Single and paired substitutions in a computed minibinder for a PAS domain-containing protein

The target is a PAS domain-containing protein from Alphaproteobacteria, and the sequence used may be one domain of it: MLVNEPTPASQDDSAILHPSSRTIFRFWEQMRAERSAPRRTELDLTRIRTLVPDLLIAEREPRSGTFRWRLAGTNICELYRHEVTGGNMLAGWDSFETDIVSRFLNAVIQNQQPCLIRFRLRTDLDQVIGAEFIGLPLLAADNQTVHIFGGVFPFRDITSLGYGRIVAMELAGARSIWTEHLPGDQLLSQTATNAVHRPYRSFEVIPGGRN
The starting minibinder, a single chain of 94 residues, was: MRRRRTFADLSAFVNGRLPGEEFAELLAEKVREFYEEYFGGDFSVQVFRRRSPDGRSSWVFRVEFRDPEIPDTVLVFDERGNPVEVERRWKRRR
Every structure and every binding outcome described here was computed from predictions, and none has been measured in the laboratory.

The first step was the substitution E85D, made on the starting design, which was the first parent (the best design so far, on which each new substitution is made). In the E85D variant, the bond with the target was predicted to be weaker than in the parent. E85 sits on the binder's fourth strand, where it packed against the target's R175 and formed a salt bridge with it. Aspartate keeps the negative charge but is one carbon shorter, so it may not reach R175 as well. That is an inference, because the variant gave no pose reliable enough to read its contacts. The parent kept E85.

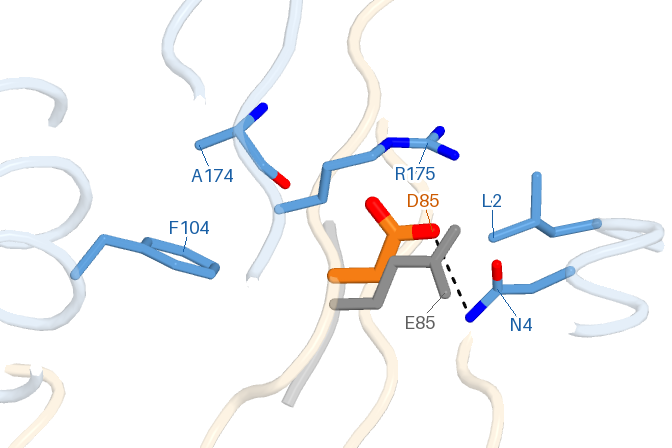
E85D on the binder, with the target's R175, A174 and F104 nearby; the old side chain is gray, the new one orange and the target's residues blue. Throughout, dashed lines are the polar contacts of just the one model drawn; the description keeps to bonds found in a majority of the models.

The next step tried E85K at the same position, replacing the acid with a base. Binding with E85K was predicted to worsen, and by a large margin. In the parent, E85 paired its negative charge with the positive charge of the target's R175. Lysine would bring a second positive charge to that spot, and the likely result is repulsion where there had been attraction. Again the model settled on no dependable pose, so the new contacts are unknown. E85 stayed in the parent.

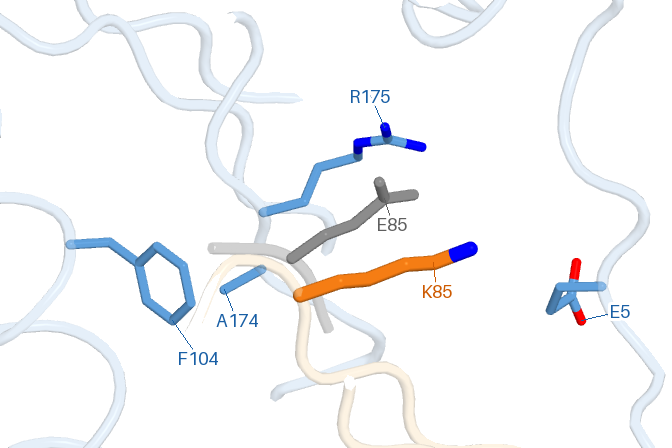
E85K on the binder, with the target's R175, A174, F104 and E5.

The following step was F48R, on the binder's first strand. Judged against the parent, F48R was predicted to confer improved binding to the target. F48 had rested on the target's R198 and P199, in a loop. The arginine that replaced it lay against the neighboring H197 instead. Elsewhere the model lost the salt bridge between the binder's E25 and the target's R201, and the packing of the binder's S44 on the target's E204. On contacts alone this looks like a loss, so they do not explain the predicted gain. F48R was carried forward, and the parent now had R48.

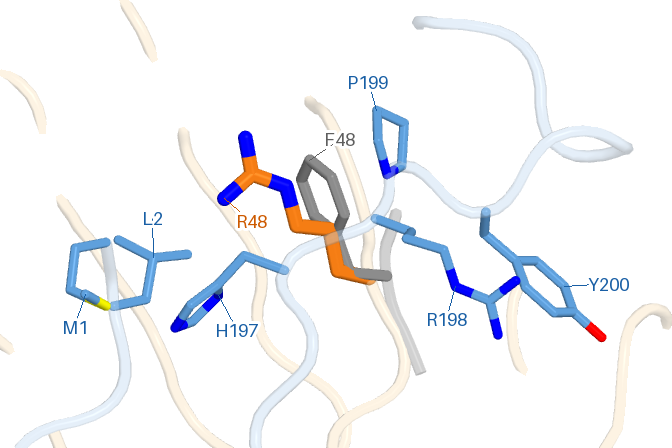
F48R on the binder, with the target's H197, R198, P199 and Y200.

The next step joined two substitutions, T6A/P83Y, both in loops of the binder. In the T6A/P83Y variant, the bond with the target was predicted to be weaker than in the parent. T6 had packed on the target's D99, and alanine made no lasting contact there. P83 had touched the target's R103 and formed a hydrogen bond to it through its own backbone. Y83 still packed on R103, and reached F104 as well, but the backbone hydrogen bond was gone. The binder also settled in a different pose. Losing that bond may have cost more than the larger ring returned, but the two changes were never separated, so neither can be blamed alone. The parent was unchanged.

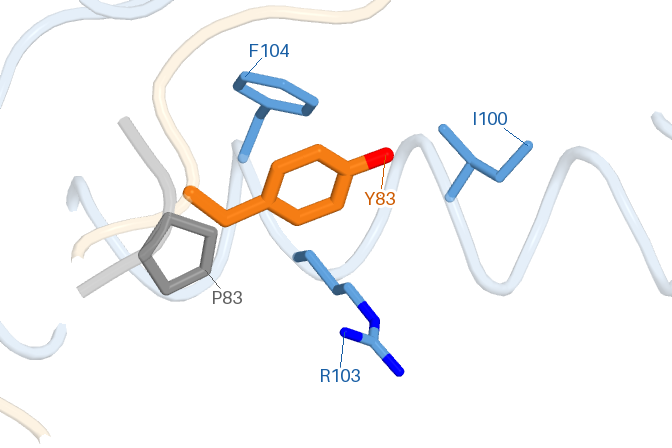
P83Y, from the T6A/P83Y variant, with the target's R103, F104 and I100.

The next step was R49K, on the first strand beside R48. Binding with R49K was predicted to hold, at about the level of the parent. R49 had only grazed the target's V196, and K49 made no steady contact at all, while the pose shifted somewhat. Lysine and arginine are both long and positively charged, and the side chain had little contact to lose, which probably accounts for the small effect. With no gain predicted, R49 was retained.

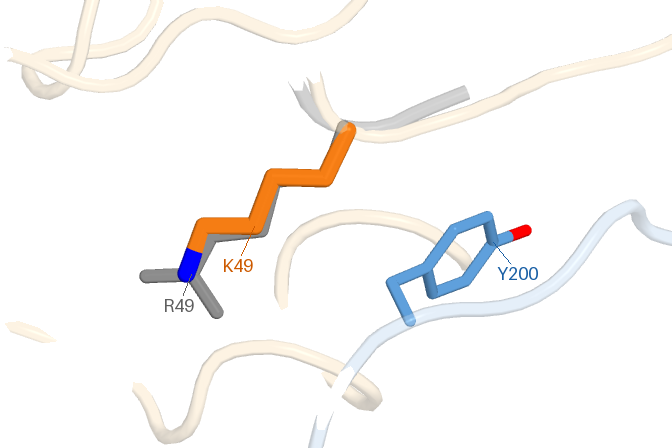
R49K on the binder, with the old binder laid onto the new pose and the target's Y200 shown.

The next step was R62K, on the binder's second strand. Judged against the parent, R62K was predicted to confer no real change in binding to the target. Neither R62 nor K62 had a steady contact with the target, and the positive charge was preserved, so a neutral result is unsurprising. The pose did shift, and the binder's V47 lost its packing on the target's Y200. That loss came with no predicted penalty, a first hint that this contact matters little. R62 stayed in the parent.

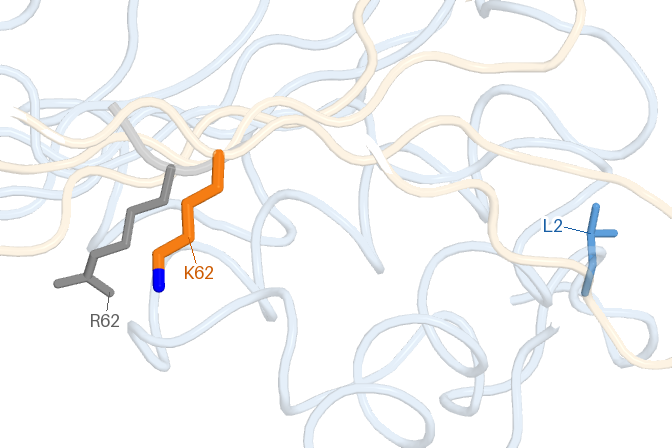
R62K on the binder, with the target's L2 as the nearest residue drawn.

The next step was F39L, on the binder's first helix. In the F39L variant, the bond with the target was predicted to be far weaker than in the parent. F39 had packed on F96, an aromatic residue in a helix of the target. Leucine is also hydrophobic, but it is smaller and has no ring, so it probably fills the space against F96 less well. The model gave no trustworthy pose for this variant, so what L39 touches cannot be said. F39 was kept.

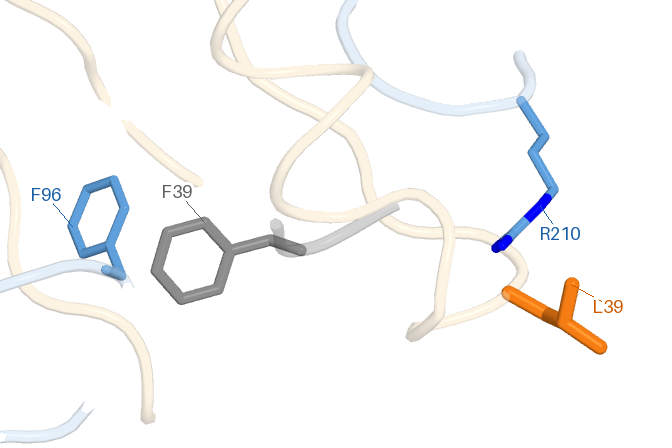
F39L on the binder, laid onto the earlier design's pose, with the target's F96 and R210.

The next step paired two substitutions, V47M/V60M, on the binder's first and second strands. Binding with V47M/V60M was predicted to hold, with little difference from the parent. V47 had packed on the target's Y200 and F203, and M47 had no steady contact with either. Position 60 touched nothing steadily before or after. The pose shifted, and the binder's W90 lost its packing on the target's L171. These losses do not show up in the predicted outcome. Because the substitutions came together, one could be masking the other. Both valines remained in the parent.

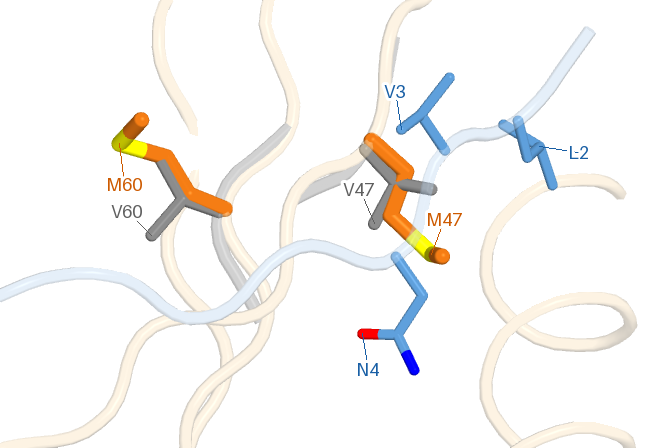
V47M/V60M on the binder, with the old binder laid onto the new pose and the target's L2, V3 and N4.

The next step was E29D, on the first helix. Judged against the parent, E29D was predicted to confer no appreciable change in binding to the target. Neither the glutamate nor the aspartate had a steady contact with the target. Compare this with E85D, where the same shortening came at a position that held a salt bridge: the effect of a substitution seems to depend on what the residue was doing. Here the pose shifted and V47 again lost its packing on the target's Y200, without a predicted cost. E29 was retained.

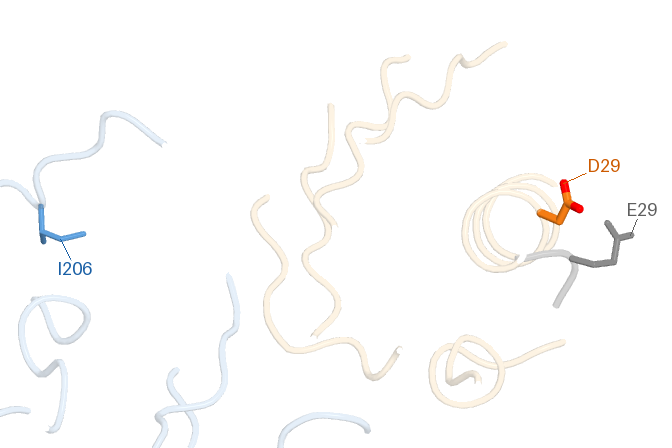
E29D on the binder, with the target's I206.

The next step was E36K, also on the first helix. In the E36K variant, the bond with the target was predicted to be about as strong as in the parent. E36 had packed on the target's G209, near the end of its chain, and K36 found no steady partner. The pose was different too. This was a full reversal of charge, as E85K had been, but E36 had no salt bridge with the target to break, which may be why it was tolerated. E36 stayed in place.

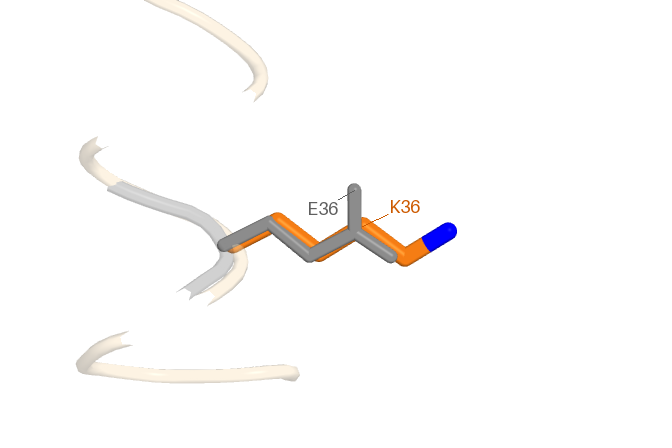
E36K on the binder, with the old binder laid onto the new pose and no target residue close enough to be drawn.

The next step was V84F, on the fourth strand beside E85. Binding with V84F was predicted to hold, roughly level with the parent. V84 was joined to the target's S176 by a hydrogen bond between the two backbones, and F84 kept that bond. The larger ring also packed on S176, while the pose shifted. Since a backbone bond does not rely on the side chain, its survival is reasonable. The added packing brought no predicted benefit, perhaps because a small polar serine offers a phenyl ring little to hold. V84 was kept.

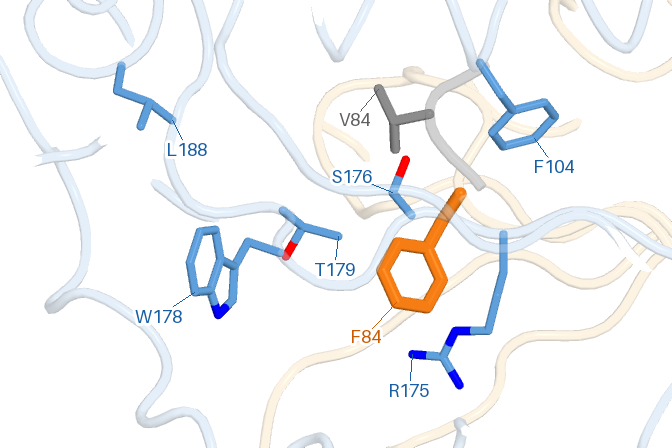
V84F on the binder, with the target's S176, R175, W178 and F104 among the residues drawn.

The next step was Y35F, on the first helix, which removes only a hydroxyl group. Judged against the parent, Y35F was predicted to confer improved binding to the target. Y35 had packed on the target's F96, and F35 did the same. The modelled tyrosine showed no hydrogen bond to the target, so losing the hydroxyl gave up no visible bond, and a less polar ring may suit the aromatic F96 better. The pose shifted, and V47 lost its packing on the target's Y200, as did W90 on L171 and A172. The gain was predicted in spite of those losses. Y35F was carried forward, so the parent now had R48 and F35.

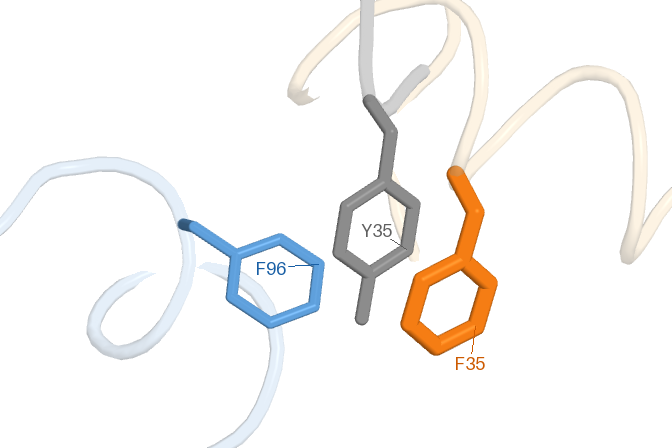
Y35F on the binder, with the target's F96.

The next step joined T6R/R89G, both in loops of the binder. In the T6R/R89G variant, the bond with the target was predicted to be stronger than in the parent. T6 had only brushed the target's D99 in this parent, and R6 did no more. Position 89 had no steady contact before or after. The clearer changes came with a shift in pose: A8 packed on the target's R103, E25 on F203, and the backbone of P83 formed a hydrogen bond to R103. An arginine near the acidic D99 is plausible chemistry, but the gain cannot be assigned to either substitution. Both were carried forward, joining R48 and F35.

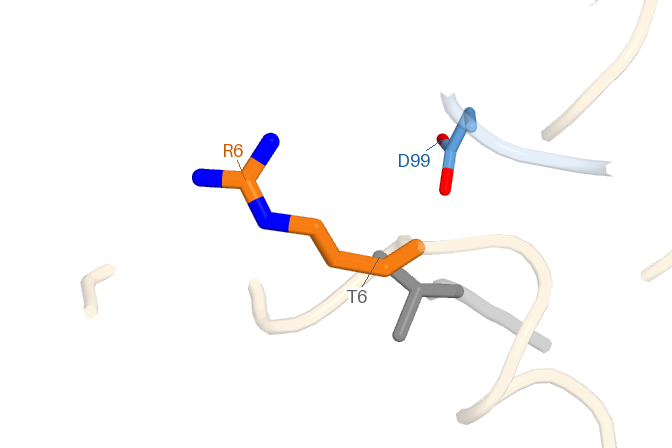
T6R, from the T6R/R89G variant, with the target's D99.

The next step joined V74I/R88L, on the third and fourth strands. Binding with V74I/R88L was predicted to worsen, and by a large margin. R88 had packed on the target's F96, E97 and L171, with a salt bridge to E97 and a backbone hydrogen bond to A172. L88 kept the backbone bond and the packing on L171, and added I100, but leucine has no charge to pair with E97. That is the likeliest reason for the loss, although V74I, at a position without steady contacts, was never tested apart from it. Elsewhere R6 packed on D99 and K91 formed its own salt bridge with E97, while A8 and P83 lost their contacts with R103. The parent kept V74 and R88.

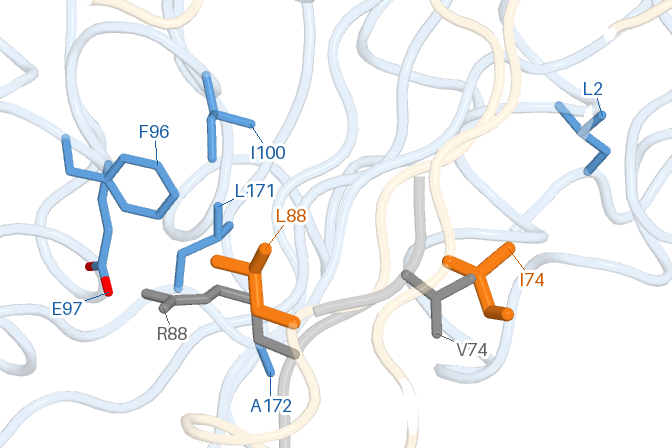
V74I/R88L on the binder, with the target's E97, F96, I100, L171 and A172.

The next step joined R51Q/G55L, on the first and second strands. Judged against the parent, R51Q/G55L was predicted to confer diminished binding to the target. R51 had no steady contact, and Q51 merely grazed the target's R198. Position 55 touched nothing steadily in either form, though the pose shifted. The contacts do not explain the drop. Glycine's backbone is unusually flexible, so leucine may have disturbed the binder's own fold, but that is a guess. The parent kept R51 and G55.

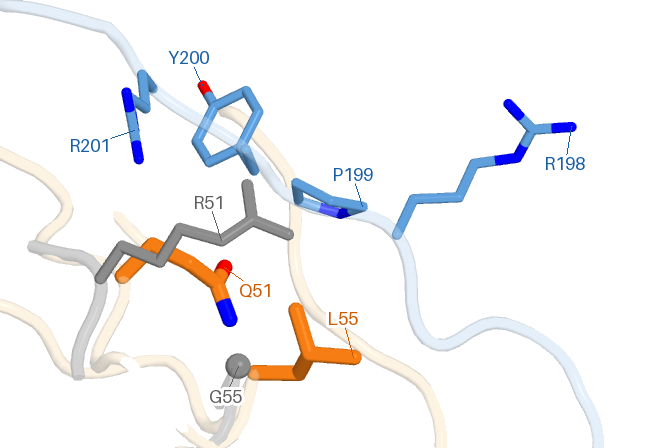
R51Q/G55L on the binder, with the old binder laid onto the new pose and the target's R198, P199, Y200 and R201.

The best design overall was therefore the one from the T6R/R89G step, which carried T6R, Y35F, F48R and R89G. It was predicted to bind far better than the starting design, and its sequence was: MRRRRRFADLSAFVNGRLPGEEFAELLAEKVREFFEEYFGGDFSVQVRRRRSPDGRSSWVFRVEFRDPEIPDTVLVFDERGNPVEVERGWKRRR

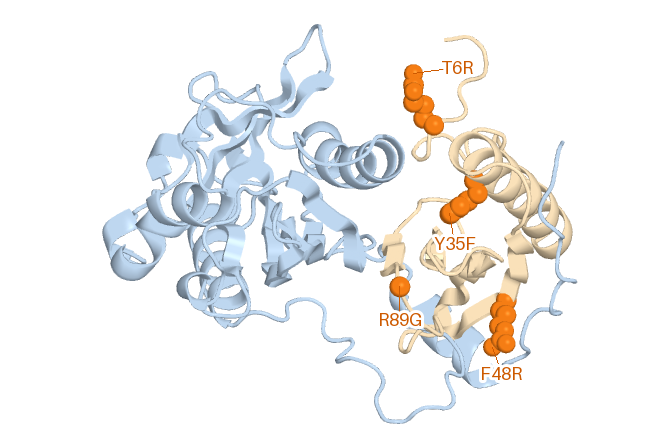
The whole final complex, with the target in pale blue, the binder in pale orange and the substituted side chains T6R, Y35F, F48R and R89G as orange spheres.

Taken together, the predictions favor a binder that meets this target in two ways. Against the target's F96, they favor aromatic side chains from the first helix. Position 39 should stay phenylalanine rather than leucine, and position 35 did better as phenylalanine than as tyrosine. F34 and Y38 also pack there in the final model, and Y38 forms a hydrogen bond to D99, but neither was varied.

Along the fourth strand, the predictions favor charges that complement the target's. Position 85 needs an acid facing R175, with the length of glutamate: aspartate did worse and lysine much worse. Position 88 probably needs arginine facing E97, though the evidence comes from a paired change. Backbone hydrogen bonds from this strand to S176, A174 and A172 complete the edge, and position 84 tolerated a larger side chain while keeping its bond.

Arginine was favored at position 48 for reasons the contacts do not show. Arginine at 6 with glycine at 89 was favored as a pair, whereas alanine at 6 with tyrosine at 83 was not. Positions 29, 36, 49 and 62 accepted the single changes tried, as did 47 and 60 changed together, so they are poor places to expect large gains. What to avoid is reversing or shortening the charge at 85, trimming the ring at 39, and, with less certainty, removing the charge at 88 or changing 51 and 55 together.